Nanobody design against a ribosomal protein bL25 domain

The target is the large ribosomal subunit protein bL25 beta domain-containing protein from Pentapetalae.

Target sequence: MFLVPKIHRDDEGNILNLVFAWAEDGSELKVEVPIVYTGEDACPGVKKGGTLVKIRKSLKYMCPSEHIPQKIEVDVSNLDIEDRVSIHDPVVHPSLKLLSKNESIPICKVKATYIDIESTEDA

Starting nanobody, numbered sequentially along the chain: EVQLVESGGGLVQPGGSLRLSCAASGVTSSFNEMGWFRQAPGKGREFVATHLSIGSRSRTNYADSVKGRFTISRDNAGNSVYLQMNSLRAEDTAVYYCLFRYVAVIGPGEKRQYWGQGTQVTVSS

Predicted structure:
């Protein structure tokens, strides 16, 4: 037996506390893993007037005690209009099992904004 | 773990052409970026070109200094990226490094970015 940290989060995914729990060898934990977005300033879709829509704040995984993740880092610096990141796209250790559902709902997407026939952009 | 094998460098006269190849093995997500950076003696490593794979779509980017002369492409059957270099100039002389990068990773522990060992390109009369 040994102590294993557990991450406790509020409804928005913010970390509230870190708790240690007794764990047996080979035990698994349900973990809400927060998503961190990087590269927004460089995102081509946003530079073209689109909107980065951050749909999910976290993903839930079943994690063995020896592979407890801290965050999902999503680099959006090369995403353009109509691109999206799916819940299956993050690279994860093979022992982790994705528990989050509704696979048609992405982590994030870049959507176009409405543009008049004439340009509305004033530089 | 991703491993990168570069090839195709060499010596070429100004105005000539070379094609660089980079084969990636151990790739576990098709949502990734591959590309080329280069480093001339006494300079920092500079961006040349990238190819981003986004499901069924892709995007390429080029440094201004190589636009119209270099073309990046990717082999659909394998995780290989190519750089066709035309109209080569002396200032293109450098070690060319392959880059591989995942778009999204869960961590800590999962490596996002990988570099090749480099291949020398020399453009000389």
């Amino acid at each position: 037996m040994f102590l294993v940290p557990k991450i406790h989060r509020d409804d928005e995914g913010n970390i509230l506390n870190l708790v240690f729990a007794w764990a047996e060898d080979g035990s698994e934990l349900k973990v809400e893993v927060p998503i961190v977005y990087t590269g927004e300033d460089a995102c081509p879709g946003v530079k073209k007037g689109g909107t980065l829509v951050k749909i999910r704040k976290s993903l839930k995984y079943m994690c063995p005690s020896e592979h407890i993740p801290q965050k999902i880092e999503v680099d959006v610096s090369n995403l353009d209009i109509e691109d999206r990141v799916s819940i299956h796209d993050p690279v994860v250790h093979p022992s982790l099992k994705l528990l989050s559902k509704n696979e048609s709902i992405p982590i994030c997407k870049v959507k176009a904004t409405y543009i008049d026939i004439e340009s509305t952009e004033d530089a | 773990e991703v491993q990168l094998v570069e090839s195709g460098g060499g010596l070429v006269q100004p105005g000539g052409s070379l094609r660089l190849s980079c084969a990636a093995s151990g790739v576990t997500s098709s949502f990734n970026e591959m590309g080329w950076f280069r480093q001339a003696p006494g300079k920092g490593r500079e961006f040349v070109a990238t190819h981003l794979s986004i499901g069924s779509r892709s995007r390429t980017n080029y440094a201004d200094s190589v636009k119209g002369r270099f073309t990046i492409s990717r082999d659909n059957a394998g995780n290989s990226v190519y750089l066709q270099m035309n109209s080569l100039r002396a200032e293109d002389t450098a070690v060319y490094y392959c880059l591989f990068r995942y778009v999204a990773v869960i961590g800590p522990g999962e490596k996002r970015q990988y570099w090749g060992q480099g291949t020398q390109v020399t453009v000389s009369s």

All structures and binding outcomes here are computational predictions, and none comes from an assay.

1. Problem: What does R59L do in the binder's CDR2? Solution: Predicted binding is much weaker than for the starting design, which remains the incumbent. Arg59 lies against the target's Asp80 and forms a salt bridge with Asp83. The leucine design yields no reliable pose, but a hydrocarbon side chain is probably a poor partner for this acidic patch.

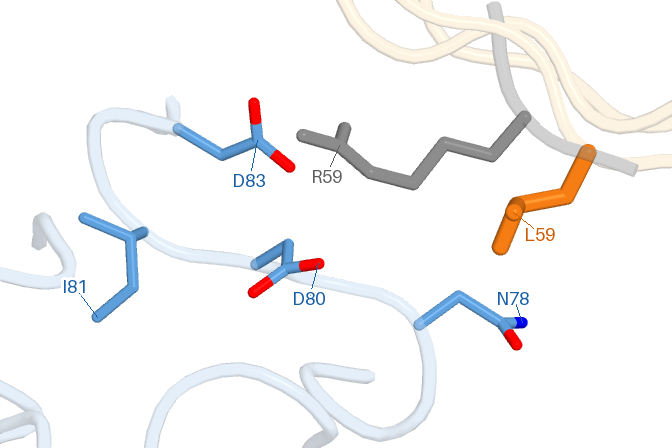
R59L near target Asn78, Asp80, Ile81 and Asp83, with the old side chain gray, the new one orange and target residues blue. Throughout, dashed lines are the polar contacts of just the one model drawn; only those that persist from model to model count as bonds in the text.

2. Problem: How does I106P fare in CDR3? Solution: It underperforms in silico and is dropped. Ile106 nestles among the target's Val33, Tyr61, Pro69, Ile72, Val92 and Leu96, and makes a backbone hydrogen bond with Val91. The proline design cannot be placed with confidence. Proline lacks a backbone NH and restricts the chain, which may disrupt that pairing.

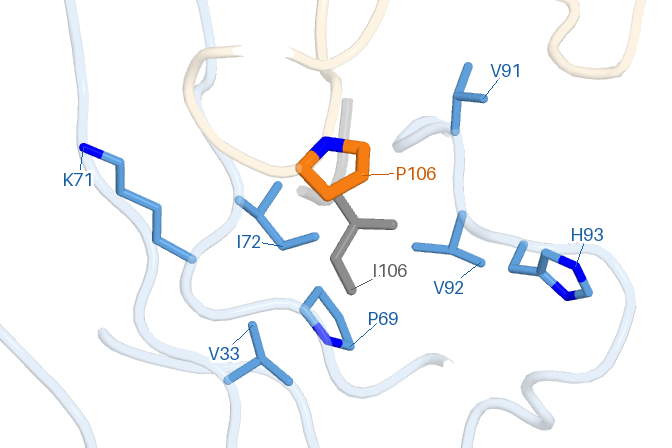
I106P among target Val33, Pro69, Ile72, Val91 and Val92.

3. Problem: What follows from R57Y in CDR2? Solution: Computed binding goes down sharply, so the incumbent stays. Arg57 forms a salt bridge with the target's Asp83, whereas the tyrosine design finds no dependable pose. Charge, shape and flexibility all change at once, so this design alone cannot show which matters.

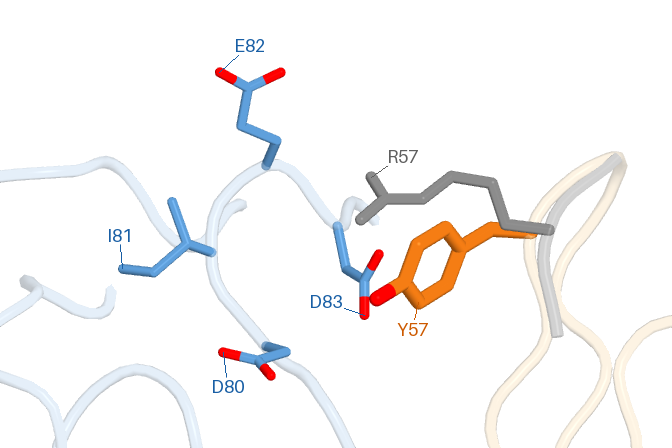
R57Y laid onto the earlier pose, near target Asp80, Ile81, Glu82 and Asp83.

4. Problem: How does R59Y compare with the incumbent? Solution: It is predicted to diminish binding greatly and is discarded. No trustworthy pose emerges, and tyrosine cannot reproduce arginine's salt bridge to the target's Asp83. Together with the leucine result, this suggests that position 59 needs arginine's charge or reach.

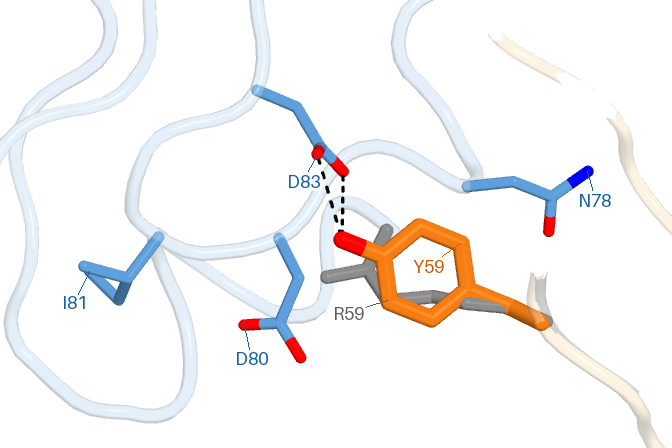
R59Y near target Asn78, Asp80, Ile81 and Asp83.

5. Problem: What is the effect of R57I? Solution: The design underperforms badly in silico and is set aside. Its placement is uncertain, leaving no contacts to compare with Arg57's link to the target's Asp83. Like tyrosine, isoleucine is bulky and largely nonpolar, which may sit poorly beside acidic groups.

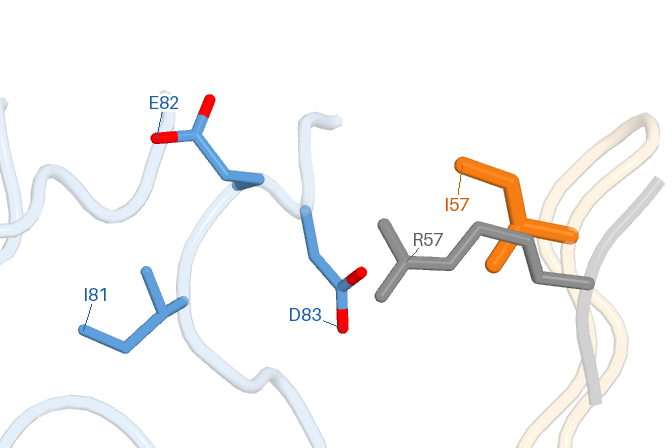
R57I near target Ile81, Glu82 and Asp83.

6. Problem: And R57K? Solution: Predicted binding is about the same, and the incumbent keeps its place. Lys57 hydrogen-bonds to the backbone of the target's Glu82 instead of pairing with Asp83. That salt bridge therefore seems dispensable, at least with a flexible, polar replacement.

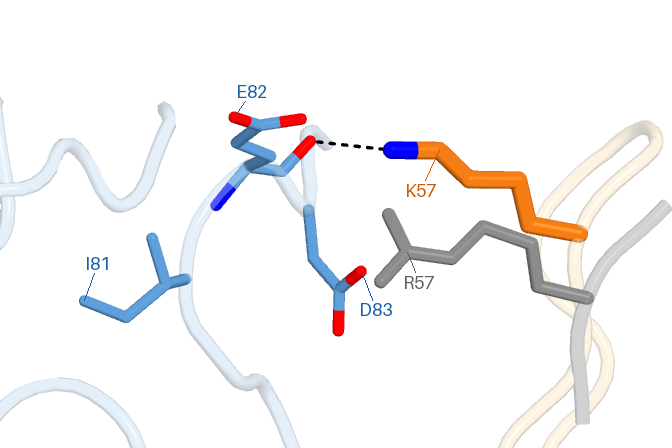
R57K near target Ile81, Glu82 and Asp83.

7. Problem: What happens with R112Y in CDR3? Solution: Computed binding goes down, and arginine stays. Arg112 rests against the target's Glu73, hydrogen-bonding to its backbone and forming a salt bridge with its side chain. The tyrosine design has no convincing pose, plausibly because a neutral ring cannot engage this acidic strand residue in the same way.

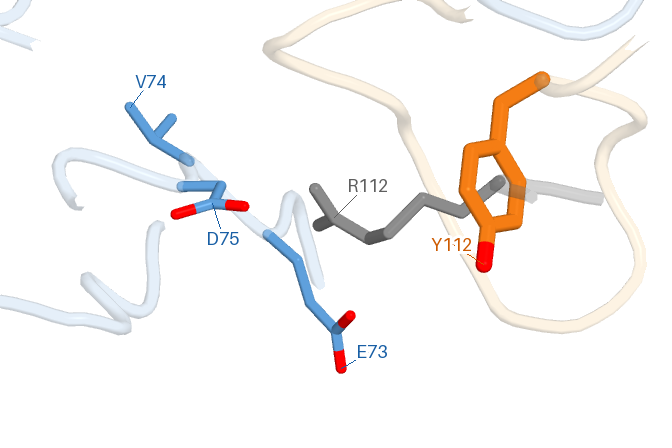
R112Y near target Glu73, Val74 and Asp75.

8. Problem: How does T28R fare in CDR1? Solution: It outperforms in silico and becomes the incumbent. Thr28 only grazes the target's Val91, while Arg28 lies against it and hydrogen-bonds to the backbone of Val92. The benefit probably comes from reach: arginine's long stem can cover a nonpolar surface while its tip finds a backbone carbonyl.

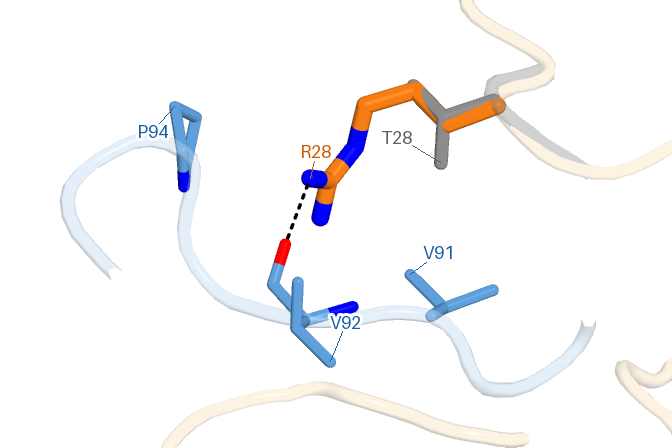
T28R near target Val91, Val92 and Pro94.

9. Problem: What does A104Y do in CDR3? Solution: Predicted binding is weaker, so the T28R design remains the incumbent. Tyr104 keeps alanine's contacts with the target's Val74 and Pro90 and its backbone bond with Val91. It also touches Asp75 and Val85 and hydrogen-bonds to the Asp75 backbone. Elsewhere, however, the binder's Glu33 loses its bond to target Asn78, and CDR2 contacts rearrange, with Ile54 moving from target Asp83 to Asn78. The ring may gain its contacts by displacing the rest of the interface.

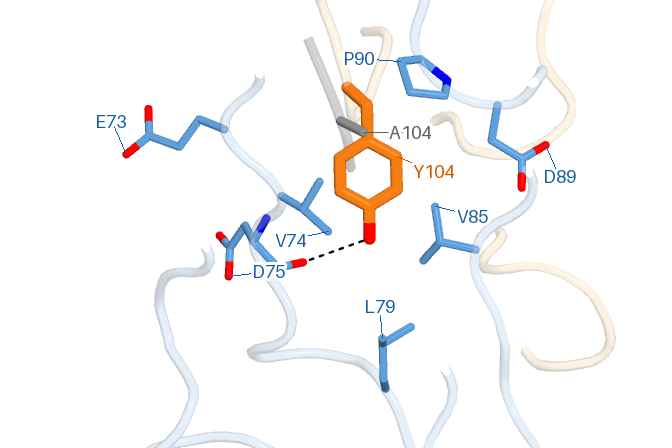
A104Y among target Val74, Asp75, Val85 and Pro90.

10. Problem: What about A104G at the same position? Solution: It is predicted to diminish binding severely and is not kept. The pose becomes unreliable. Glycine removes the methyl group that meets the target's Val74 and Pro90, and probably loosens a backbone that pairs with Val91. This position appears to prefer a small side chain to either a large one or none.

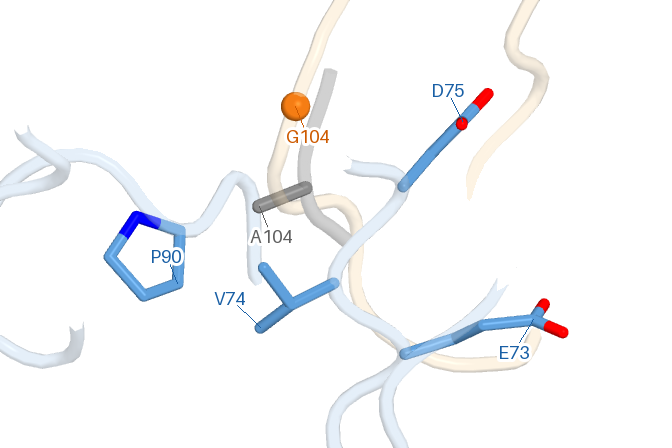
A104G near target Glu73, Val74, Asp75 and Pro90.

11. Problem: How does F31E in CDR1 compare? Solution: Computed binding goes down steeply, and the incumbent stands. Phe31 rests on the target's Val85 and Asp89. The glutamate design gives no credible pose, but it likely suffers both from losing the ring's packing and from bringing a negative charge near Asp89.

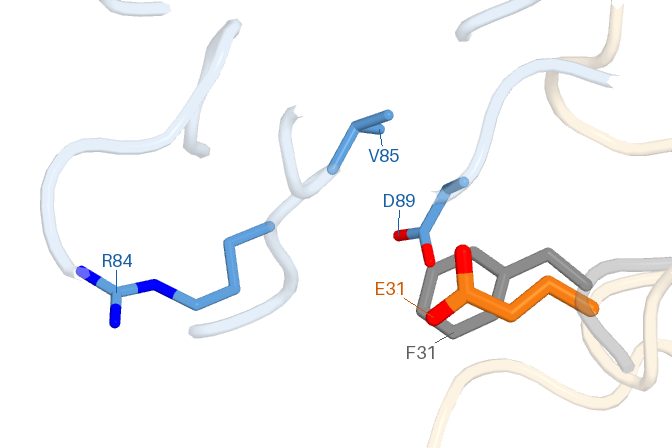
F31E laid onto the earlier pose, near target Arg84, Val85 and Asp89.

12. Problem: What is the effect of I106V? Solution: Predicted binding is stronger, and T28R+I106V is the new incumbent. Val106 no longer reaches the target's Val33 or Leu96, but keeps Tyr61, Pro69, Ile72, Val92 and the backbone bond with Val91. The binder's Arg28 now touches target Pro94, Val105 meets target Val91, and Arg112 gains a salt bridge to target Asp75. The shorter side chain may let the loop settle more comfortably while still occupying the hydrophobic pocket.

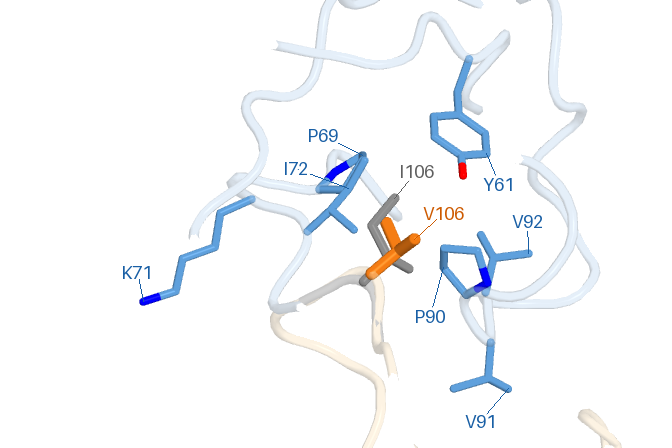
I106V among target Tyr61, Pro69, Ile72, Val91 and Val92.

13. Problem: How does R57Y fare on this incumbent? Solution: It again underperforms by a wide margin in silico and is dropped. Here Arg57 hydrogen-bonds to the backbone of the target's Ile81, touches Glu82 and forms a salt bridge with Asp83. Tyrosine once more leaves the pose unresolved, suggesting that the ring is unsuitable in either background.

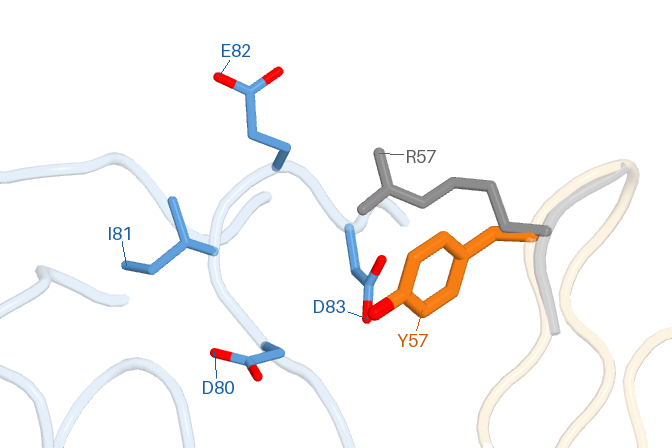
R57Y laid onto the earlier pose, beside target Asp80, Ile81, Glu82 and Asp83.

14. Problem: What does R57Q do? Solution: Computed binding is essentially unchanged, and the incumbent is retained. Gln57 is uncharged and makes no lasting contact with the target, so arginine's contacts appear optional. Across the replacements at this position, the likeliest pattern is that flexible, polar side chains are tolerated and stiffer, more hydrophobic ones are not.

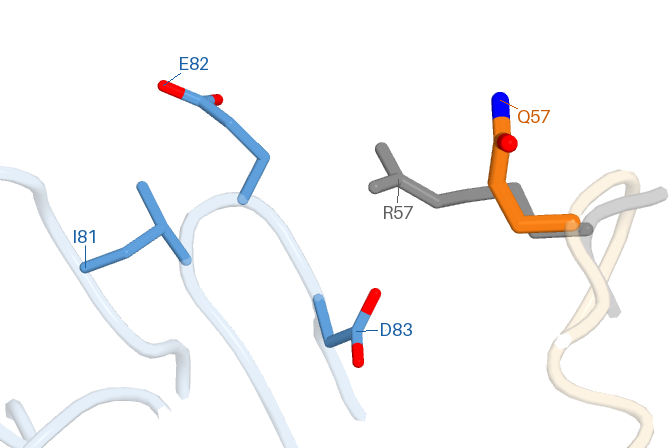
R57Q near target Ile81, Glu82 and Asp83.

15. Problem: What follows from P108E in CDR3? Solution: It is predicted to boost binding, making T28R+I106V+P108E the incumbent. Glu108 keeps proline's contact with the target's Gln70 and adds a hydrogen bond to that loop residue's backbone. Meanwhile, the binder's Gly107 loses its own bond to Gln70, Arg28 leaves target Pro94, and Arg112 parts from target Asp75. The new bond or a freer backbone may help, but this mixed exchange does not fully explain the gain.

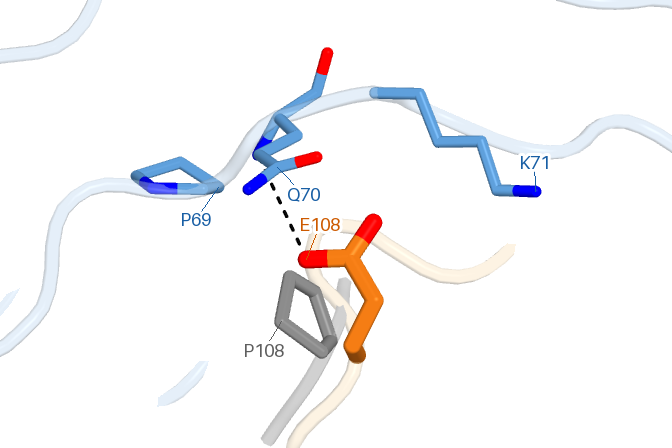
P108E near target Pro69, Gln70 and Lys71.

16. Problem: How does V105W fare in CDR3? Solution: Predicted binding is far weaker, and valine stays. Trp105 preserves the backbone bond with the target's Glu73, but leans on that residue instead of Val91. Although the binder's Arg112 regains target Asp75, Val106 loses target Tyr61 and Ile72, and Gly107 loses its backbone bond with target Lys71. The large ring probably levers the loop tip partly out of its pocket.

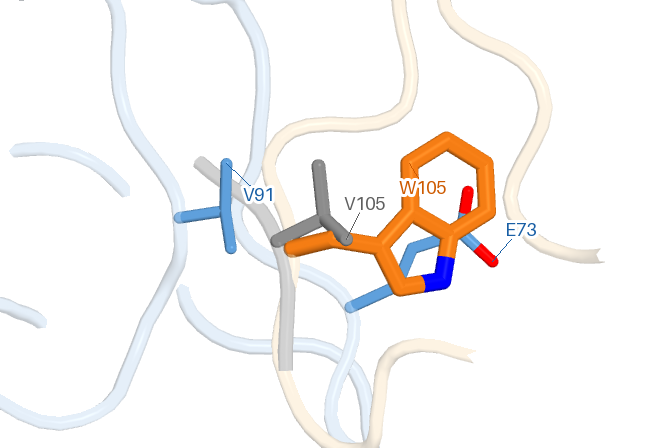
V105W near target Glu73 and Val91.

The best design overall is T28R+I106V+P108E, with a confidently modelled interface and much stronger predicted binding than the starting nanobody.

Final sequence: EVQLVESGGGLVQPGGSLRLSCAASGVRSSFNEMGWFRQAPGKGREFVATHLSIGSRSRTNYADSVKGRFTISRDNAGNSVYLQMNSLRAEDTAVYYCLFRYVAVVGEGEKRQYWGQGTQVTVSS

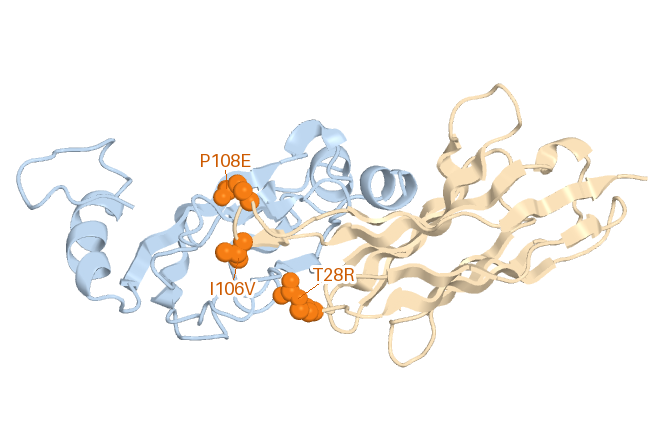
The final complex, with the target pale blue, the binder pale orange and side chains that differ from the start as orange spheres.

The predictions favor a binder whose CDR3 backbone, from Val103 to Gly107, pairs with the target's Lys71, Glu73, Asp75 and Val91. Along this stretch, modest side chains do best: alanine at 104, valine at 105, and valine at 106 in the pocket formed by target Tyr61, Pro69, Ile72 and Val92. Just beyond it, glutamate is preferred to proline at 108.

Around that core, the predictions favor arginine at binder position 59 facing target Asp83, at 112 facing Glu73, and at 28 reaching Val91 and Val92. Phenylalanine at 31 covers target Leu79, Val85 and Asp89. Position 57 accepts flexible, polar arginine, lysine or glutamine.

The replacements to avoid, by these predictions, are large rings at 104 or 105, glycine at 104, proline at 106, glutamate at 31, and hydrophobic or aromatic side chains at 57, 59 and 112, which face the target's acidic surface.